Mutating a minibinder against a Dyadobacter ferric uptake regulator family protein

The surface this binder covered was a helix and its neighbouring loops on a ferric uptake regulator family protein from Dyadobacter. It offered a small hydrophobic patch built around two valines, with polar and positively charged side chains along the rim. The binder had 67 residues and began with its first helix lying across that patch.

Target sequence: MTLSDRLIRYCNQNNIRYAGKRIVVALHLDQRNQYTDGDTLWRSLRTSGVKISPATVYDALNWLESAGFAERKLVDGRKNMFRVKSFVPAK

Starting binder: SKKRRAVRGEVREHRETIEQLTALYMSYIRGAAESGDEEAVRSHAEQYPLSGRVLTRAFIRAVEKIL

All structures and outcomes here came from comparing computed models, and nothing was measured. Each round mutated the best design so far, called the baseline, and was judged against it.

Round 1 combined E13K and L24A. The binder's Glu13 had rested against target Tyr18, and its Leu24 against target His28 and Val50. The predicted binding call was a large loss. No reliable pose emerged. Trimming leucine to alanine probably removed hydrophobic contact, though the charge reversal could also have contributed.

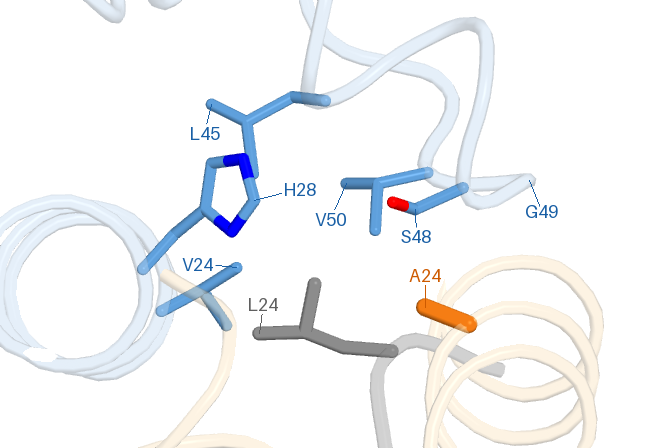
L24A near target Val24, His28 and Val50, with the old side chain in gray, the new one in orange and target residues in blue. Each close-up shows one of several predicted models, with close polar atoms joined by dashes; only those that persist from model to model count as bonds in the text.

Round 2 tried E10N and E13L, replacing a salt bridge to target Arg17 and the contact with target Tyr18. The model flagged the pair as probably indistinguishable from the baseline. The pose shifted: binder Asn10 and Val11 made backbone hydrogen bonds to target Asn12, binder Arg8 and Val11 met target Ile8, and Leu13 grazed target Gly20 and Ile23. New contacts may have offset the old ones, and the starting design stayed.

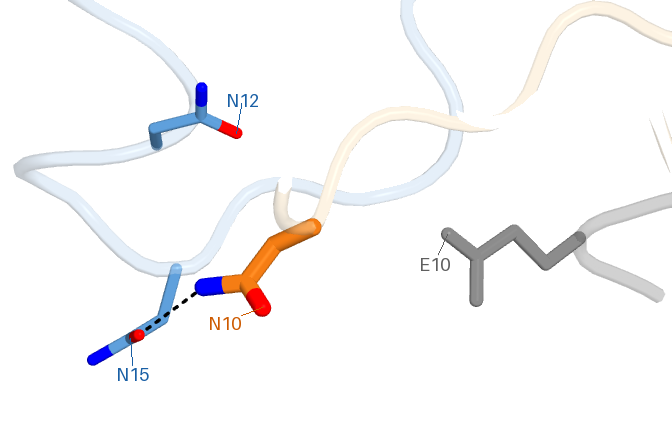
E10N beside target Asn12 and Asn15.

Round 3 made Q20M. The binder's Gln20 had touched target Val50 and hydrogen bonded to the backbone of target Lys51. Predicted binding strength seemed higher than for the baseline. Met20 lay against target Lys21, Val24 and Val50, while binder Ser27 gained a hydrogen bond to target Ser48. A flexible, nonpolar side chain probably suited the two valines better than an amide did. Q20M was carried forward.

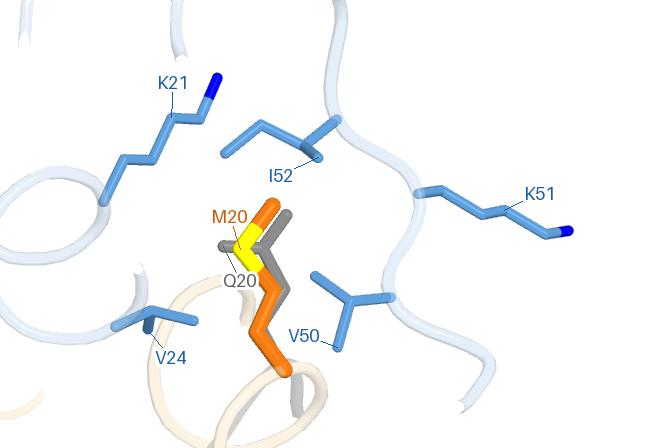
Q20M among target Lys21, Val24, Val50, Lys51 and Ile52.

Round 4 paired E16P with M20I. In the new baseline, binder Glu16 formed a salt bridge with target Lys21, next to Met20 on the valine patch. Judged against that design, the pair conferred greatly diminished predicted binding. The model could not place the binder with confidence. Proline tends to break helices and isoleucine branches close to the backbone, so either could have been responsible.

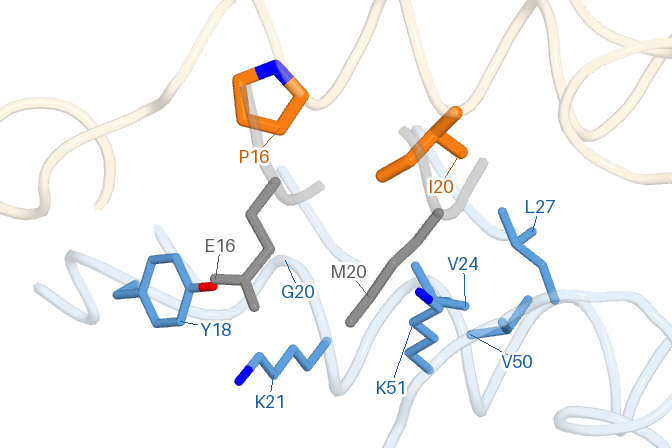
M20I and E16P with target Tyr18, Lys21, Val24 and Val50.

Round 5 combined M20Q with L21K, undoing the methionine and changing a binder leucine that touched target Val24. The model said this weakened the interface severely, leaving no dependable pose. Since the starting design had docked with Gln20, the likelier cause was the lysine, which brought a charge to a hydrophobic surface.

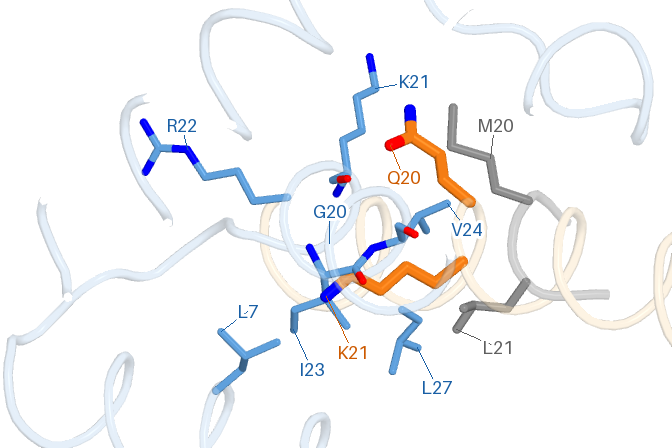
M20Q and L21K near target Gly20, Lys21, Ile23 and Val24.

Round 6 tested Y28S alone. The binder's Tyr28 had hydrogen bonded to target His28 and leaned on both that histidine and target Gln31. The computed call was a large loss, with no convincing docked arrangement. Serine kept a hydroxyl, but presumably lacked the reach and broad surface of the ring.

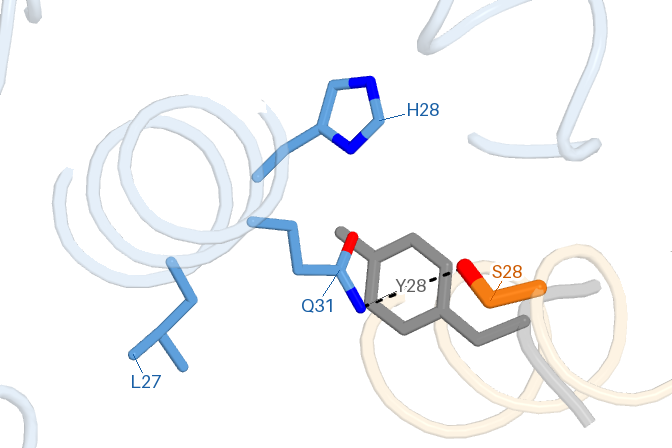
Y28S facing target Leu27, His28 and Gln31.

Round 7 introduced M20W where the binder's methionine contacted target Lys21, Val24 and Val50. It was flagged as probably far looser than the baseline in the prediction. There was no trustworthy pose to inspect, but a rigid indole may have been too bulky for the space methionine occupied.

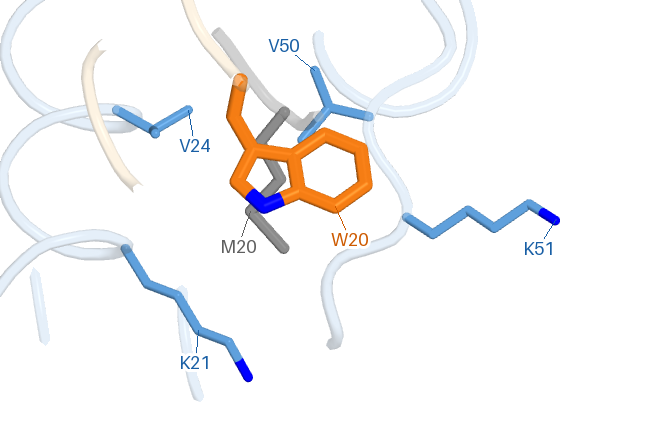
M20W beside target Lys21, Val24, Val50 and Lys51.

Round 8 made L24E, at the binder leucine lying against target His28 and Val50. Modelled binding strength seemed far lower than for the baseline, and the binder's placement became uncertain. Burying a carboxylate against valine costs it favorable contact with water, which plausibly explained the result.

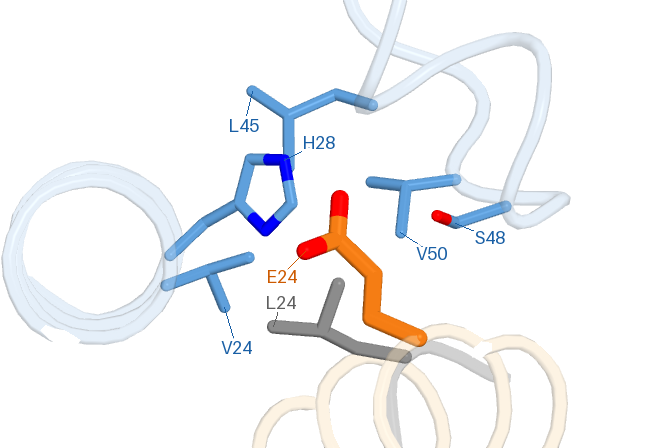
L24E among target Val24, His28, Leu45 and Val50.

Round 9 brought R4Y and A23T. Binder Arg4 had only brushed target Asp5, while Ala23 sat against target Gly49. Relative to the baseline, they conferred essentially no change in expected binding. Tyr4 found no lasting partner, and Thr23 kept the glycine contact. Binder Glu13 gained a salt bridge to target Arg17 and Leu24 reached target Leu45, without evident benefit. Both mutations seemed tolerated, but neither was kept.

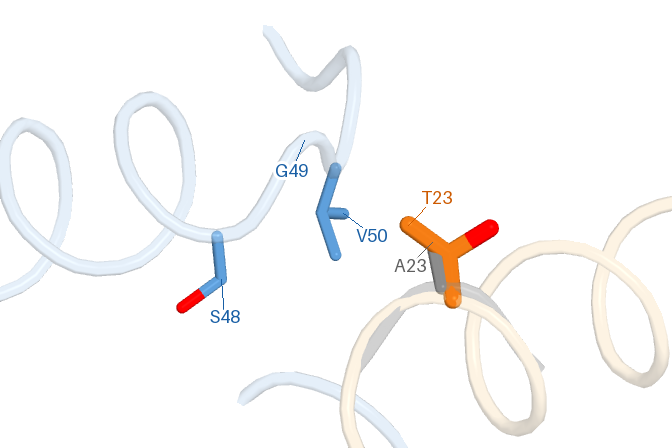
A23T next to target Ser48, Gly49 and Val50.

Round 10 joined E10P to Y28Q. In this baseline, binder Glu10 hydrogen bonded to target Asn12, and Tyr28 engaged target His28 and Gln31. According to the model, the interface weakened sharply, and no pose was credible. A proline in the helix and removal of the aromatic ring were both plausible causes.

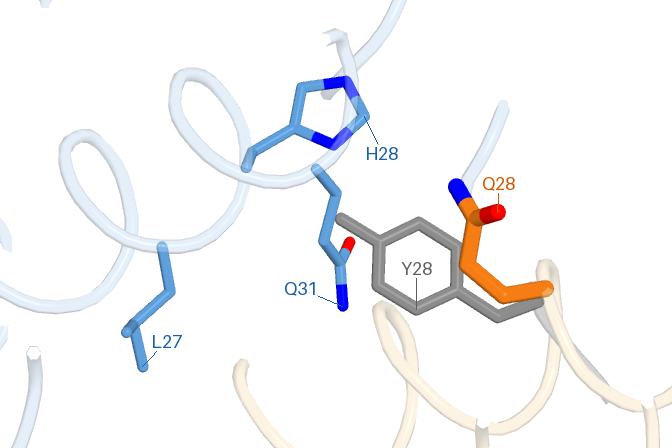
Y28Q with target Leu27, His28 and Gln31.

Round 11 tried M20I with H44F. Binder Met20 occupied the valine patch, and His44, on the second helix, made glancing contact with target Gln31. The binding call was a large predicted loss, without a settled pose. Both variants containing Ile20 had now fared badly, suggesting a shape mismatch, although neither tested it alone.

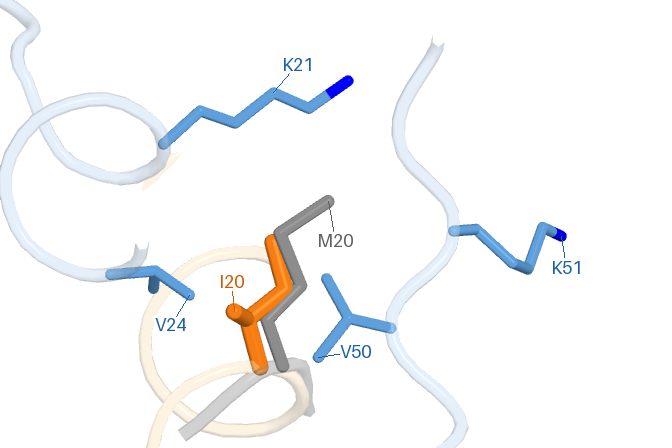
M20I near target Lys21, Val24, Val50 and Lys51.

Round 12 combined V11Y and L24E. Binder Val11 had no consistent target contact, whereas Leu24 touched target His28 and Val50. The prediction flagged this variant as probably much looser, and it could not be docked reliably. L24E had done the same alone, so the tyrosine evidently offered no rescue.

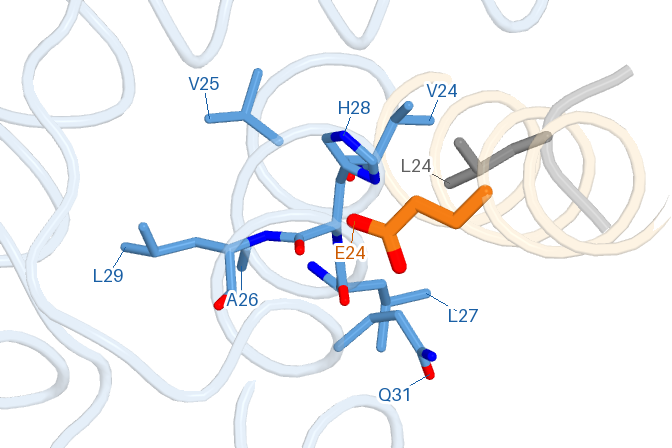
L24E alongside target Val24, Leu27, His28 and Gln31.

Round 13 made R4L and V7K near the binder's amino terminus, where the old residues skimmed target Asp5 and Ile8 respectively. Computed binding strength seemed level with the baseline. Neither new side chain held a target contact, suggesting that this end of the helix contributed little. The baseline stayed as it was.

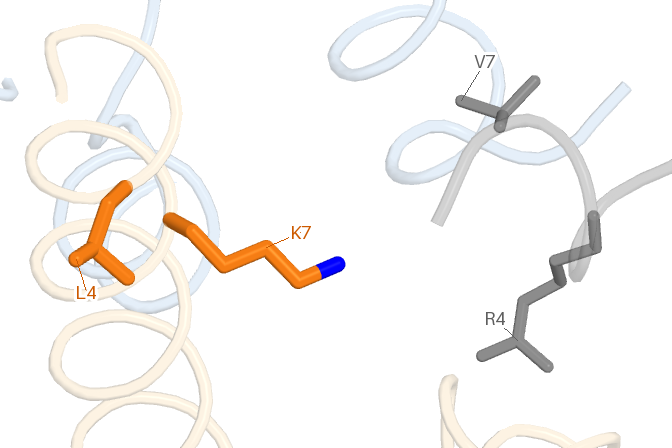
V7K and R4L, with no target residue close enough to draw.

Round 14 paired S35A in the binder's first helix with V54A in its second. Neither old residue had steadily touched the target. Judged against the baseline, the pair conferred greatly improved predicted binding. Ala35 still had no steady contact, while Ala54 lightly met target Ser4, Asp5 and Ile8. Binder Leu50 now rested on target Thr2, binder Ser51 hydrogen bonded to target Ser4, and binder Glu10 regained its salt bridge to target Arg17, although binder Leu21 left target Val24. A smaller residue at position 54 may have let the second helix settle closer, and alanine may have stabilized either helix. The effects were not separated, and both mutations joined Q20M in the baseline.

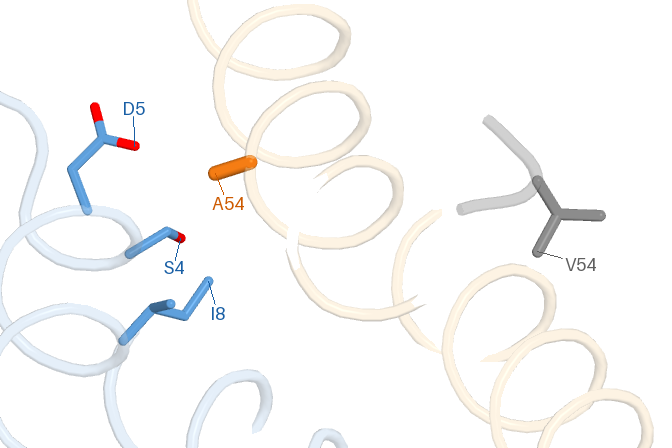
V54A beside target Ser4, Asp5 and Ile8.

Round 15 tested Y28R and H44I. Binder Tyr28 still engaged target His28 and Gln31, and His44 just reached the same glutamine. The model said the pair weakened the interface greatly. Arg28 touched target Gln31 but not the histidine, Ile44 had no stable contact, and binder Leu24 lost target Val50. Losing the tyrosine's interactions probably mattered, though H44I could have shared the blame.

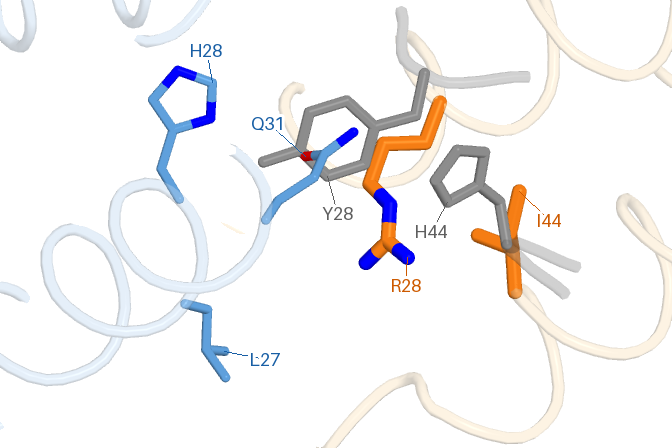
Y28R and H44I near target Leu27, His28 and Gln31.

Round 16 made S27T, where the binder's serine lay against target Ser48. The modelled binding call was a loss. Thr27 kept that contact and added a hydrogen bond to the same residue's backbone, but binder Met20 lost a contact it had in the baseline with target Ile52. The extra methyl may have nudged the helix enough to loosen packing elsewhere.

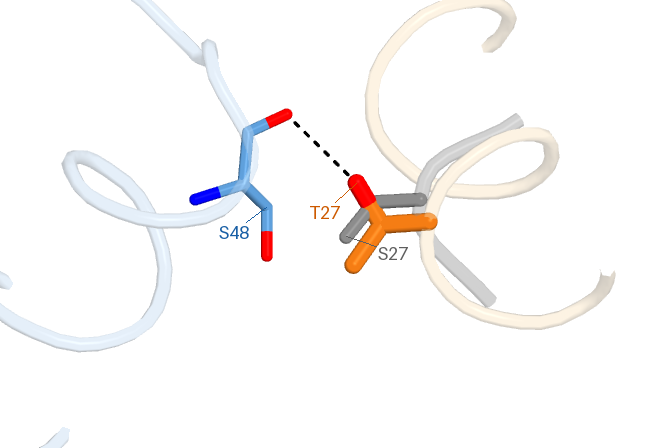
S27T next to target Ser48.

Round 17 tried S51N, at the binder serine that hydrogen bonded to target Ser4. The model flagged it as probably far looser than the baseline. Asn51 had no steady partner. Binder Leu50 lost target Thr2, Met20 lost target Ile52, and Leu55 moved from target Ile23 to Tyr18, although Leu21 recovered target Val24. The longer amide probably could not reproduce serine's close fit, displacing the second helix.

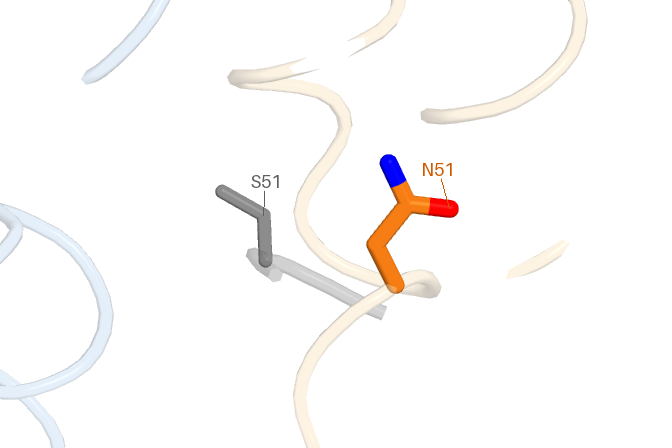
S51N, with no target residue near enough to be shown.

Round 18 combined L24N and R61N. Binder Leu24 contacted target His28 and Val50, while Arg61 grazed target Asn12. Predicted binding strength seemed far below the baseline's, and no reliable complex formed. A polar residue replacing the leucine was the likelier cause, in line with the other mutations there, but it was not isolated.

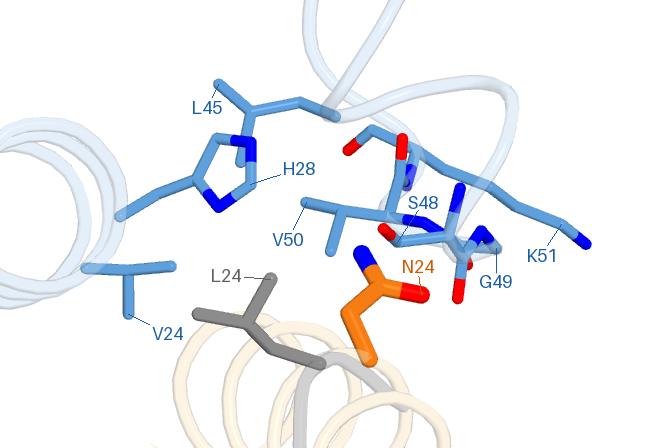
L24N among target Val24, His28, Leu45 and Val50.

Round 19 made Y28H, changing the binder tyrosine that met target His28 and Gln31. Against the baseline, it conferred diminished binding in the model. The new histidine kept the hydrogen bond to target His28 and the contact with Gln31, but no longer packed against the target's ring. Binder Glu16 lost its salt bridge to target Lys21, and Met20 lost target Ile52. A smaller polar ring seemed a partial substitute, consistent with a milder loss than in the other variants at this position.

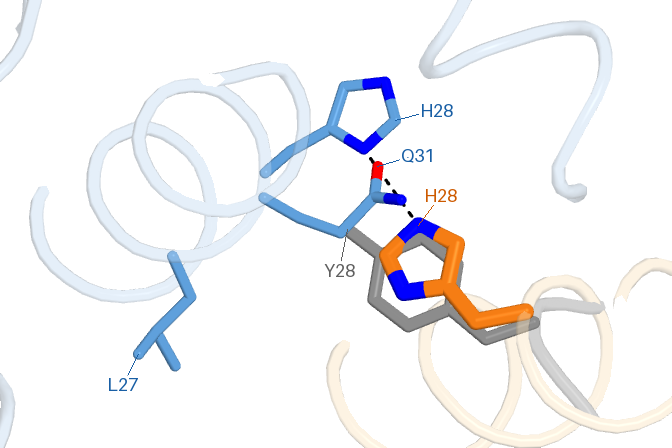
Y28H facing target Leu27, His28 and Gln31.

The best design overall came from round 14 and carried Q20M, S35A and V54A. It was predicted to bind far better than the start, with a confidently modelled interface involving both helices.

Final binder: SKKRRAVRGEVREHRETIEMLTALYMSYIRGAAEAGDEEAVRSHAEQYPLSGRALTRAFIRAVEKIL

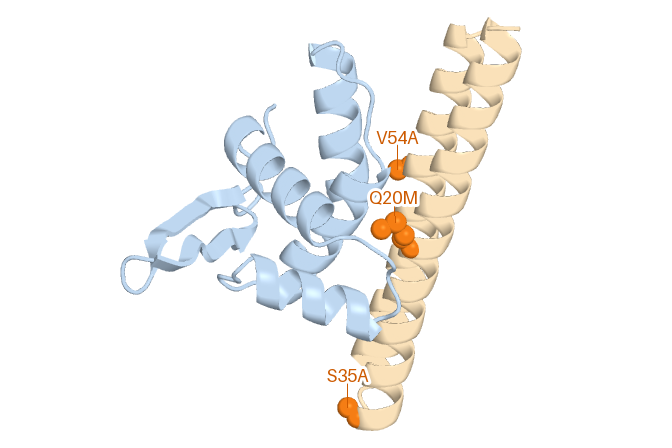
The whole final complex, with the target in pale blue, the binder in pale orange and the side chains changed by Q20M, S35A and V54A as orange spheres.

For this target, the predictions favored a core of three residues on the binder's first helix. Position 20 did best with flexible, nonpolar methionine against target Lys21, Val24, Val50 and Ile52. Position 24 favored hydrophobic leucine against target His28 and Val50, and position 28 favored tyrosine, which both packed against and hydrogen bonded to target His28. Around them, binder Thr17, Ala23 and Ser27 fitted against target Gly20, Gly49 and Ser48 respectively. Binder Glu10 and Glu16 paired with target Arg17 and Lys21, though neither salt bridge was tested alone.

On the second helix, the predictions favored small residues close to the target: Ser51 for its hydrogen bond to target Ser4, and Ala54, which arrived together with Ala35. Binder Leu50, Leu55 and Ala58 extended the contact over target Thr2, Ile23, Ile8 and Tyr18. The models disfavored charge at binder positions 21 and 24, tryptophan at 20, replacing Tyr28, and enlarging Ser27 or Ser51. Variants with isoleucine at 20 or proline in the first helix also fared badly, though always alongside another mutation.